# Interface substitutions in a minibinder against the Thermoplasma acidophilum thermosome

The surface covered by the binder comprised helices and adjoining loops of the Thermoplasma acidophilum thermosome, an archaeal chaperonin, and presented both nonpolar and acidic side chains. The 80-residue starting design lay against it with its first and third helices. All structures and outcomes described here were computed, and none was measured.

Target sequence: MNGIIVDKEKVHPGMPDVVKDAKIALLDAPLEIKKPEFDTNLRIEDPSMIQKFLAQEENMLREMVDKIKSVGANVVITQKGIDDMAQHYLSRAGIYAVRRVKKSDMDKLAKATGASIVSTIDEISSSDLGTAERVEQVKVGEDYMTFVTGSKNHHHHHH

Starting binder sequence: MRPGESPQEAGMRLYYQLKQIIAELIAGPSLAELRKIRARLRKIQREMAKMPPSKFLRKLIRISRELLNYAIRQIKKKEQ

Predicted structure:
Amino acid sequence: MNGIIVDKEKVHPGMPDVVKDAKIALLDAPLEIKKPEFDTNLRIEDPSMIQKFLAQEENMLREMVDKIKSVGANVVITQKGIDDMAQHYLSRAGIYAVRRVKKSDMDKLAKATGASIVSTIDEISSSDLGTAERVEQVKVGEDYMTFVTGSKNHHHHHH
Amino acid sequence: MRPGESPQEAGMRLYYQLKQIIAELIAGPSLAELRKIRARLRKIQREMAKMPPSKFLRKLIRISRELLNYAIRQIKKKEQ
Repeated sequence: MNGIIVDKEKVHPGMPDVVKDAKIALLDAPLEIKKPEFDTNLRIEDPSMIQKFLAQEENMLREMVDKIKSVGANVVITQKGIDDMAQHYLSRAGIYAVRRVKKSDMDKLAKATGASIVSTIDEISSSDLGTAERVEQVKVGEDYMTFVTGSKNHHHHHH
Repeated sequence: MRPGESPQEAGMRLYYQLKQIIAELIAGPSLAELRKIRARLRKIQREMAKMPPSKFLRKLIRISRELLNYAIRQIKKKEQ
């Protein structure tokens, strides 16, 4: 059986070891908070804002994962990072995820699975998802990696 | 990190502990409560030093320290 090995393991131990009938979201987008002015310069003159701010950040990450789940994905493979909180939400949703996947592997996966690589998570749709019979964590030597098998592209554009 | 706990699971536990500390700091703690909160923060920071870096947990620690400073300033104002 032919497949693609990705030199990255699942990002959270609570994620499944094997996903059958995989619906794969390929992302060139991080699952991270995008508010850089709060990363470096925090000054607290009115603490009543802090709980609202933290709730908004939690909602942003949860909404990203909810969107991915809502289009039917059970596997996420991204070129970018995945925030610790996003890893938690993905694990609770039963989604197998790997991060920091190199572009060459992303391109191979897109061709093999029929996925479109999405750069804006809010715009993902079910038609962007790839398919494979199986995505699983495998041990290769002393490392854990991700093995994608039984992928078939149902749309052929040879022109 | 606790026995059988992954770094990701530890990160979630520390996240919820920090959320509780932040709520306590916002509620206007007494000086005695602040001393207990400071000890809890130091324990969390020691545990984080044994874990992979987390940008999100470091942000929560920074918020907690700034709230601690704010709470101390409010107690000092009332004593004057």

Each trial was compared with the parent sequence, meaning the best design up to that point. Residues belong to the binder unless assigned to the target.

## Helix 1 and the neighbouring face of helix 3

Trial 1 changed Gln8 to Glu in helix 1, where the glutamine rested against target His12 and Pro13. The variant tied with the parent sequence on predicted affinity and was not kept. Glu8 preserved that packing and added a hydrogen bond to the backbone of target Gly14. The two side chains are similar in shape, and the extra bond may only have offset the cost of desolvating a charge.

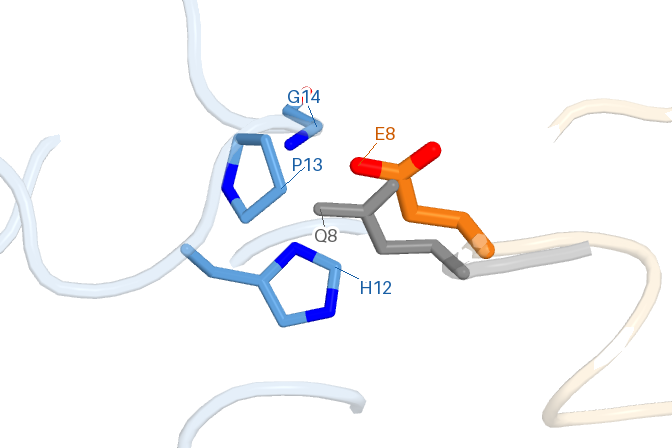
Gln8 to Glu beside target His12, Pro13 and Gly14, with the old binder laid onto the new pose (old side chain gray, new one orange, target residues blue). Only one of the repeated predictions is pictured each time, with dashes for its possible hydrogen bonds; the text follows the consensus of the predictions, so the two can differ.

Trial 2 combined Ile26 to Tyr with Glu66 to Trp. Ile26, in helix 1, contacted target Pro47 and Gln51, and Glu66, in helix 3, lay against target Ile44. The model expected binding to fall sharply, and the pair was discarded. The variant could not be placed reliably on the target. Either bulky ring might have crowded the interface, but their effects were not separated.

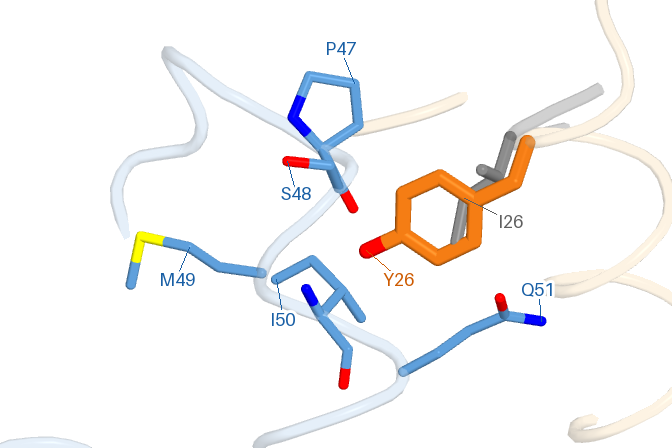
Ile26 to Tyr near target Pro47, Ser48, Met49, Ile50 and Gln51, with the variant laid onto the earlier pose.

Trial 3 changed Lys19 to Glu, replacing a helix 1 residue that packed against target Glu58 and formed a salt bridge with it. This binder was predicted to engage the target less tightly than the parent sequence did, and was dropped. Its binding geometry was uncertain. The charge reversal probably turned an attraction into repulsion between carboxylates.

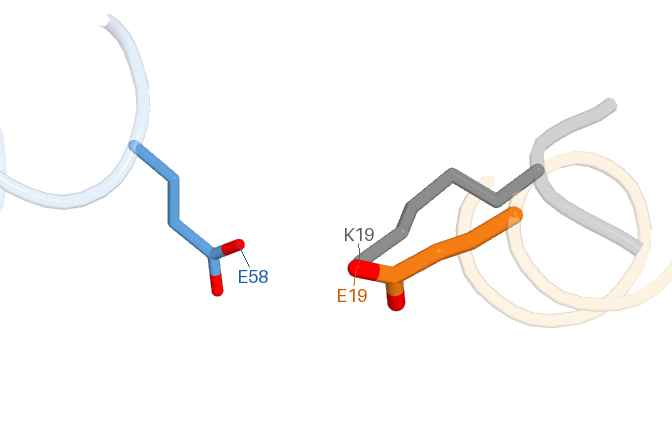
Lys19 to Glu beside target Glu58.

Trial 4 paired Tyr15 to Phe with Ile63 to Gly. Tyr15 hydrogen-bonded to target Glu58 and packed against it and target Met85, while Ile63 in helix 3 covered target Leu54. Following these substitutions, predicted binding was greatly reduced, and neither was retained. No dependable model of the complex emerged. Phenylalanine lacks the hydrogen-bonding hydroxyl, and glycine removes nonpolar surface and destabilizes helices, so either could have contributed.

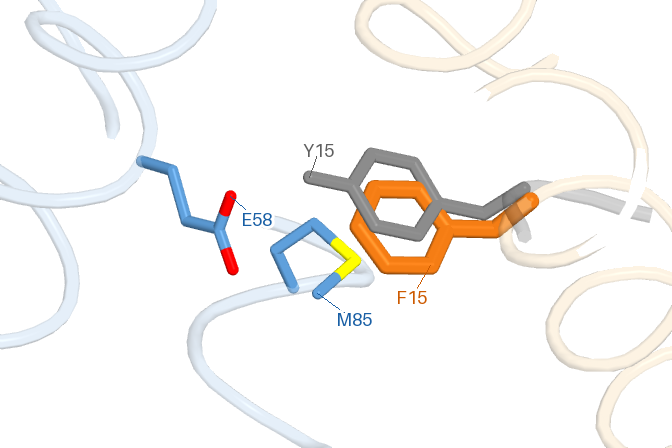
Tyr15 to Phe beside target Glu58 and Met85.

## The start of helix 3

Trial 5 changed Lys59 to Leu, at a helix 3 position that formed a salt bridge with target Glu57. Computed binding improved, and the variant became the parent sequence. Leu59 nestled against target Ile33, Phe38 and Phe53. Nearby, Phe56 gained contact with target Ile33 and Glu58, and Lys55 formed a salt bridge with target Glu32, although Arg62 lost its hydrogen bond to the backbone of target Thr40. In this pose, burying nonpolar surface apparently outweighed the lost polar interactions.

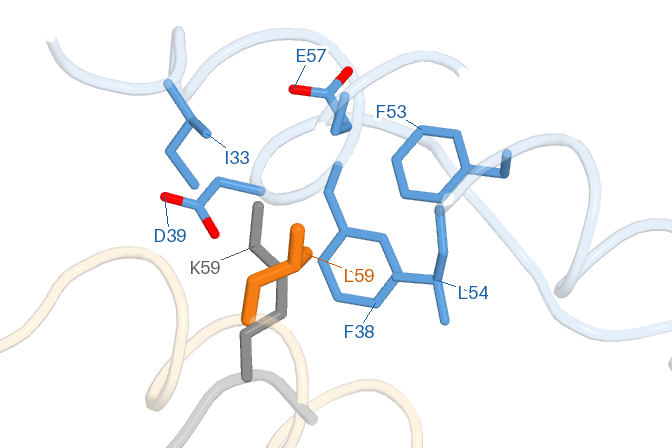
Lys59 to Leu among target Ile33, Phe38, Asp39, Phe53, Leu54 and Glu57.

Trial 6 combined Ala23 to Gly with Leu59 to Lys. Ala23 in helix 1 only grazed target Gln51, whereas Leu59 occupied the nonpolar patch just described. The variant lost to the parent sequence on predicted affinity and was set aside. Gly23 remained marginal to the interface. Lys59 recovered its salt bridge with target Glu57, but the contacts newly made by Lys55 and Phe56 disappeared. Undoing the previous substitution could account for the result, though glycine may also have weakened helix 1.

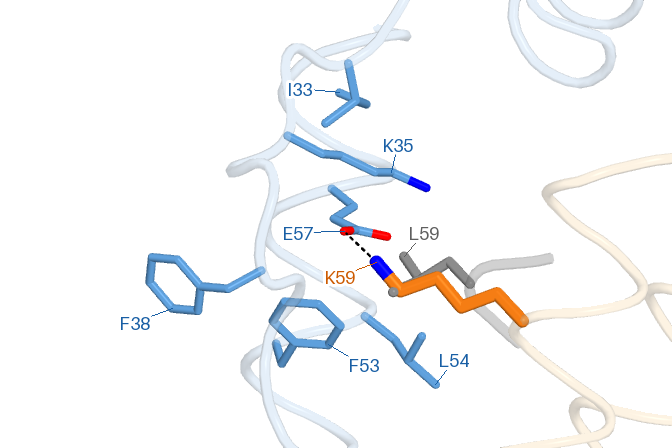
Leu59 to Lys among target Ile33, Lys35, Phe38, Phe53, Leu54 and Glu57.

Trial 7 paired Leu59 to Lys with Glu66 to Ile, altering the contacts with target Ile33, Phe38 and Phe53 and with target Ile44, respectively. Binding was expected to drop steeply, so the parent sequence stood. The model found no convincing placement for the variant. Loss of the leucine packing may have contributed, but there were no reliable contacts to explain the size of the decline.

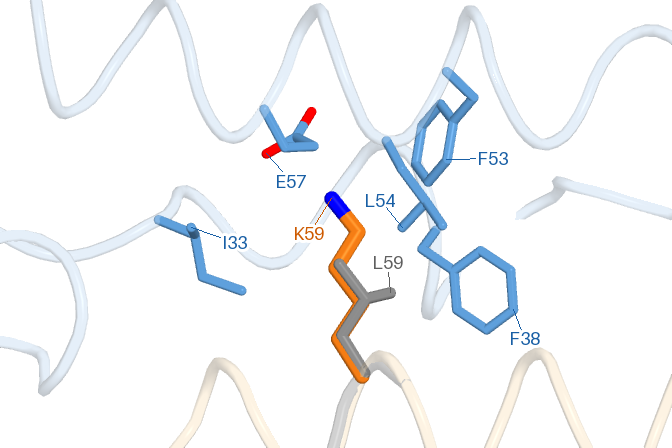
Leu59 to Lys near target Ile33, Phe38, Phe53, Leu54 and Glu57, with the variant laid onto the earlier pose.

Trial 8 changed Leu59 to Ile, placing an isomer at the same nonpolar patch. The resulting binder was modelled as engaging the target less tightly than the parent sequence did, and was not adopted. Ile59 merely brushed target Pro36, and Phe56 lost contact with target Glu58. Hydrophobicity alone seemed insufficient, perhaps because isoleucine branches closer to the backbone and could not reach the patch as leucine had.

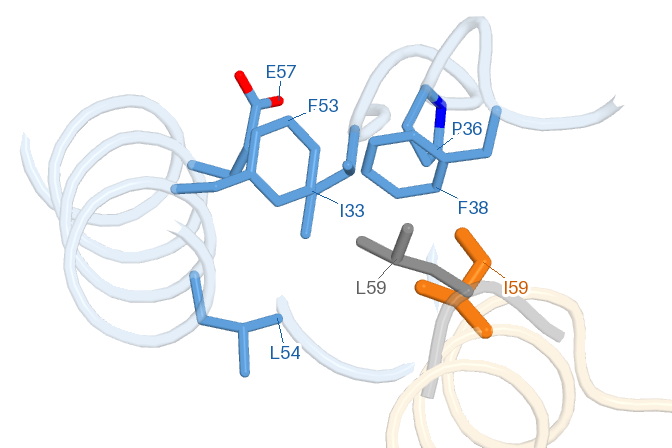
Leu59 to Ile among target Ile33, Pro36, Phe38, Phe53, Leu54 and Glu57.

Trial 9 combined Ala23 to Pro with Phe56 to Pro. Ala23 lay at the edge of target Gln51, and Phe56 packed against target Ile33, Glu58 and Met85. After these substitutions, predicted binding was much weaker, and both were abandoned. The complex had no well-defined arrangement. Proline may have distorted helix 1, where it could not donate a backbone hydrogen bond, and at position 56 it removed a large aromatic contact.

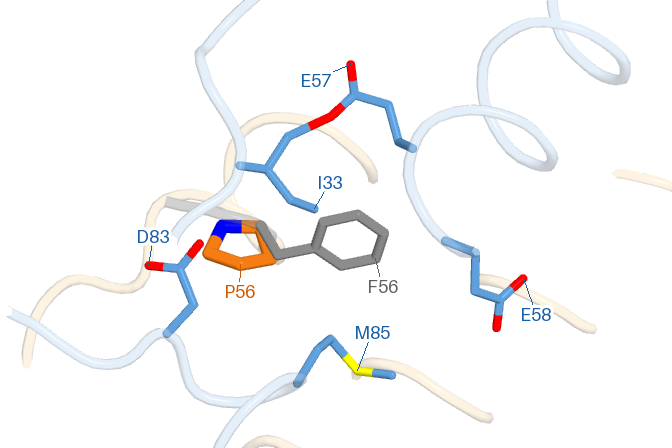
Phe56 to Pro near target Ile33, Glu57, Glu58, Asp83 and Met85.

## Positions off the contact face

Trial 10 paired Leu14 to His in helix 1 with Met48 to Leu in helix 2. Neither original residue touched the target consistently. Computed binding was stronger, and both substitutions entered the parent sequence. The new side chains also stayed off the target, but Ile26 gained packing against target Ile50, and the Phe56 backbone hydrogen-bonded to target Asp83. An adjustment of the binder's own helical packing was a possible cause, with neither substitution individually creditable.

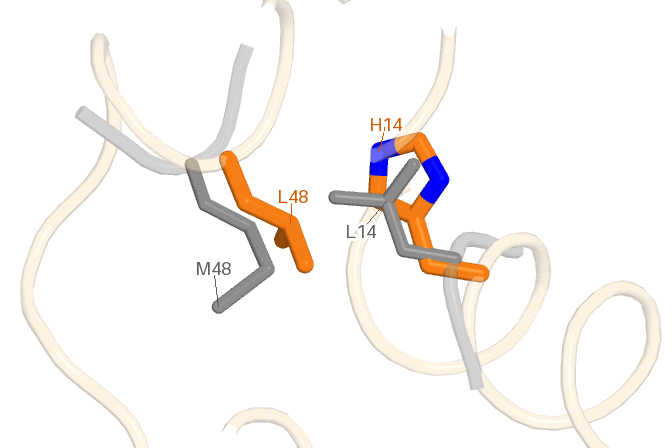
Leu14 to His and Met48 to Leu, with no target residue near enough to be drawn.

Trial 11 changed Ser64 to Asn, at a helix 3 position without persistent target contact. The variant beat the parent sequence on predicted affinity by a wide margin and replaced it. Asn64 made no lasting contact either, but the binder shifted on the target. Tyr15 reached target Leu54, Tyr16 hydrogen-bonded to target His88, and Ile22 moved from target Leu54 to target Pro47. Ile26 left target Ile50, and Lys55 ceased to pack against target Glu32. The benefit probably came from this reseating, although the contacts did not show why asparagine caused it.

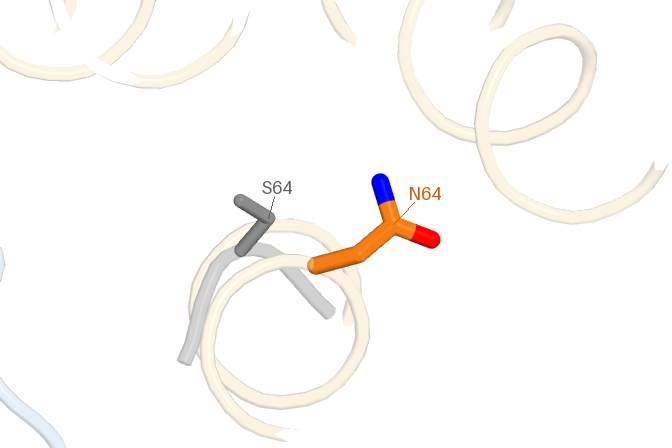
Ser64 to Asn, with the old binder laid onto the new pose and no target residue near enough to be drawn.

## Helix 3, the adjacent target loop and the flanking contacts

Trial 12 combined Lys19 to Met with Leu59 to Asn. Lys19 formed its salt bridge with target Glu58, while Leu59 now only skimmed target Phe53. The model expected a large fall in binding, and the variant was rejected. Met19 packed against target Leu54, and Asn59 had no stable partner. Also lost were Tyr15 packing against target Glu58, the Tyr16 bond to target His88 and a Lys55 salt bridge with target Asp83. As in trial 3, removing the positive charge opposite target Glu58 was a plausible cause, though Asn59 may have contributed.

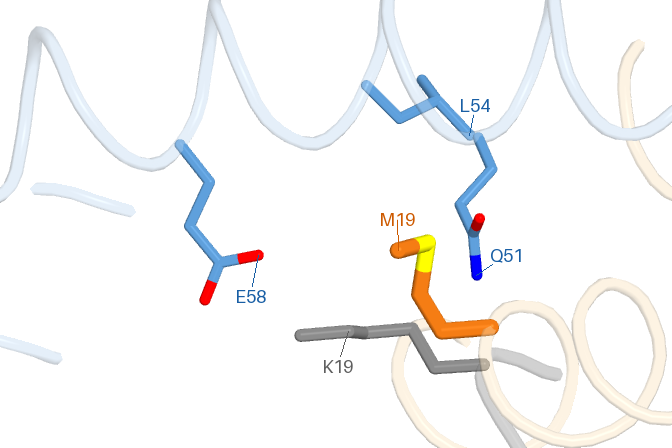
Lys19 to Met beside target Gln51, Leu54 and Glu58.

Trial 13 applied Leu59 to Lys and Glu66 to Ile to the current parent sequence, in which Leu59 was marginal to target Phe53 and Glu66 rested on target Ile44. This binder was predicted to engage the target more tightly, and it became the parent sequence. Lys59 packed against target Phe38 and formed a salt bridge with target Glu57, while Ile66 settled among target Phe38, Ile44, Glu45 and Ile50. Ile63 gained contact with target Phe38, Tyr70 with target Asp46, and Arg62 with the backbone of target Asn41. The bonds from Tyr16 to target His88 and from Lys55 to target Asp83 were lost.

The same pair had fared very poorly in trial 7, before positions 14, 48 and 64 changed. In the shifted pose, Leu59 probably had little packing left to lose, and isoleucine could occupy a largely nonpolar site that suited glutamate less well.

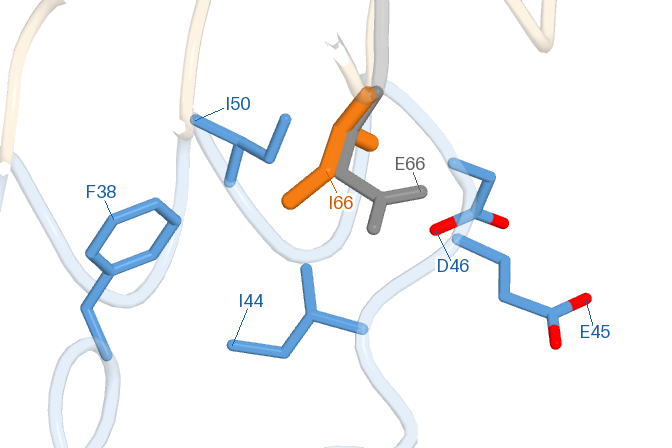
Glu66 to Ile among target Phe38, Ile44, Glu45, Asp46 and Ile50.

Trial 14 paired Met12 to Phe with Tyr70 to Arg. Met12 in helix 1 contacted target Met85 and His88, and Tyr70 in helix 3 covered target Asp46 and Pro47. With these substitutions, predicted binding was sharply reduced, and neither was kept. Phe12 retained the same partners, whereas Arg70 exchanged ring packing for a hydrogen bond to the backbone of target Ile44. Ser54 bonded to target Asp84, but Tyr15 left target Leu54, and Ile22 left target Pro47 and Gln51. Either substitution might have displaced helix 1.

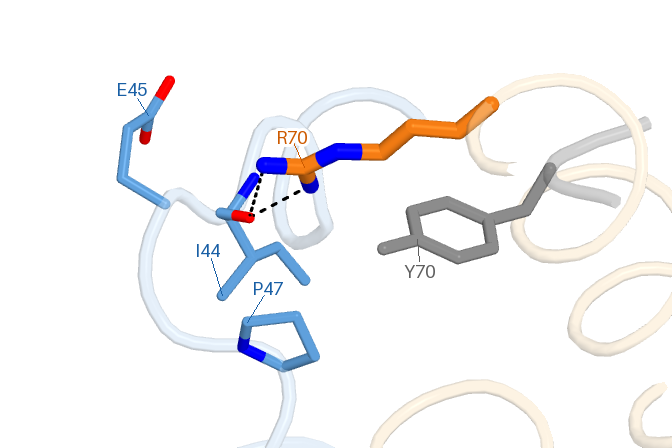
Tyr70 to Arg near target Ile44, Glu45 and Pro47, with the old binder laid onto the new pose.

Trial 15 changed Lys55 to Arg at the start of helix 3, where the lysine only just reached target Asp84. Computed binding was essentially unchanged, and the parent sequence was retained. Arg55 made glancing contact with target Glu32 and Asp83. This peripheral position appeared to accept either positive side chain.

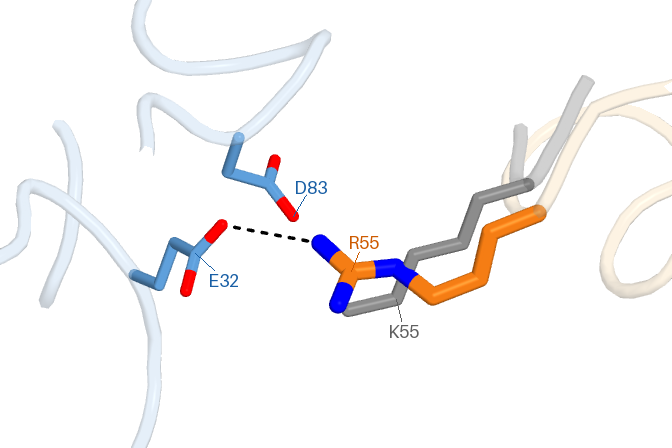
Lys55 to Arg near target Glu32 and Asp83.

Trial 16 combined Lys59 to Gly with Ile66 to Met. Lys59 engaged target Phe38 and Glu57, and Ile66 contacted target Phe38, Ile44, Glu45 and Ile50. The variant fell behind the parent sequence on predicted affinity and was not carried forward. Gly59 made no persistent contact, and Met66 kept only target Ile50. Tyr16 regained its bond to target His88, but Arg62 lost its packing and backbone hydrogen bond with target Phe38, and Gln8 left target Pro13. Both substitutions plausibly loosened the packing around target Phe38.

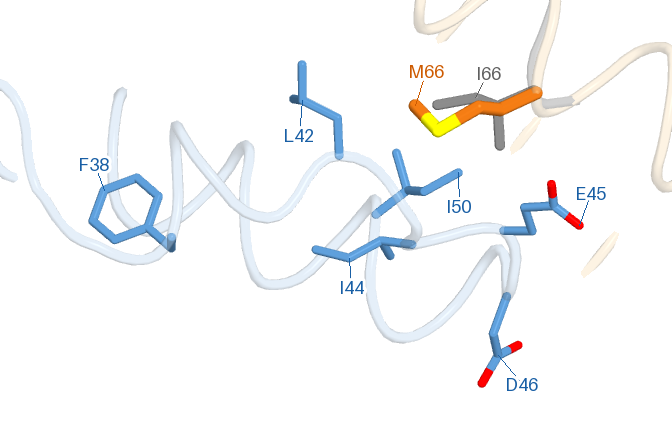
Ile66 to Met among target Phe38, Leu42, Ile44, Glu45, Asp46 and Ile50.

## The complete interface

The best design was that of trial 13, which was predicted to bind far better than the starting design and had a confidently modelled interface. It carried Leu14 to His, Met48 to Leu, Ser64 to Asn and Glu66 to Ile, with position 59 returned to lysine.

Final binder sequence: MRPGESPQEAGMRHYYQLKQIIAELIAGPSLAELRKIRARLRKIQRELAKMPPSKFLRKLIRINRILLNYAIRQIKKKEQ

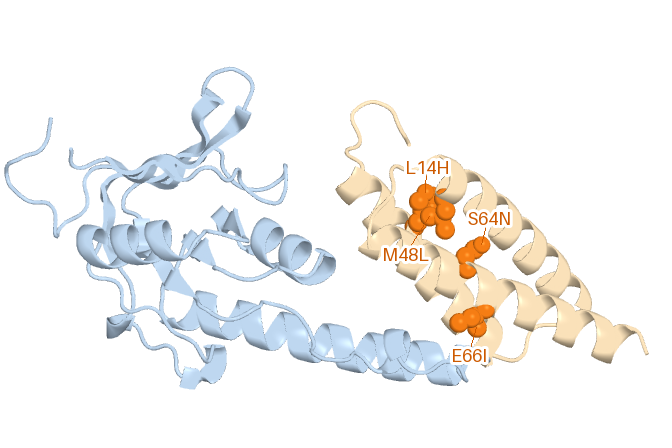
The whole final complex, with the target pale blue, the binder pale orange and side chains that differ from the start shown as orange spheres.

The predictions favored nonpolar coverage of target Phe38, Ile44, Pro47, Ile50 and Leu54, supplied by Ile63, Ile66, Leu67 and Tyr70 in helix 3 and by Ile22, Leu25 and Ile26 in helix 1. Met12, Tyr15 and Phe56 covered target Met85. Around this packing, the models favored a positive charge at position 19 and the Tyr15 hydroxyl opposite target Glu58, while Arg62 and Arg73 bonded to the target backbone. The preference at position 59 depended on context: leucine when it could reach the patch at target Ile33 and Phe53, and lysine, together with Ile66, in the later pose. Asn64 and the His14 and Leu48 pair were favored despite lying off the interface.

The predictions disfavored an acid facing target Glu58. They also disfavored variants with glycine or proline in the contacting helices, larger aromatic residues at positions 26 and 66, or Phe12 with Arg70, although these were all tested only in pairs.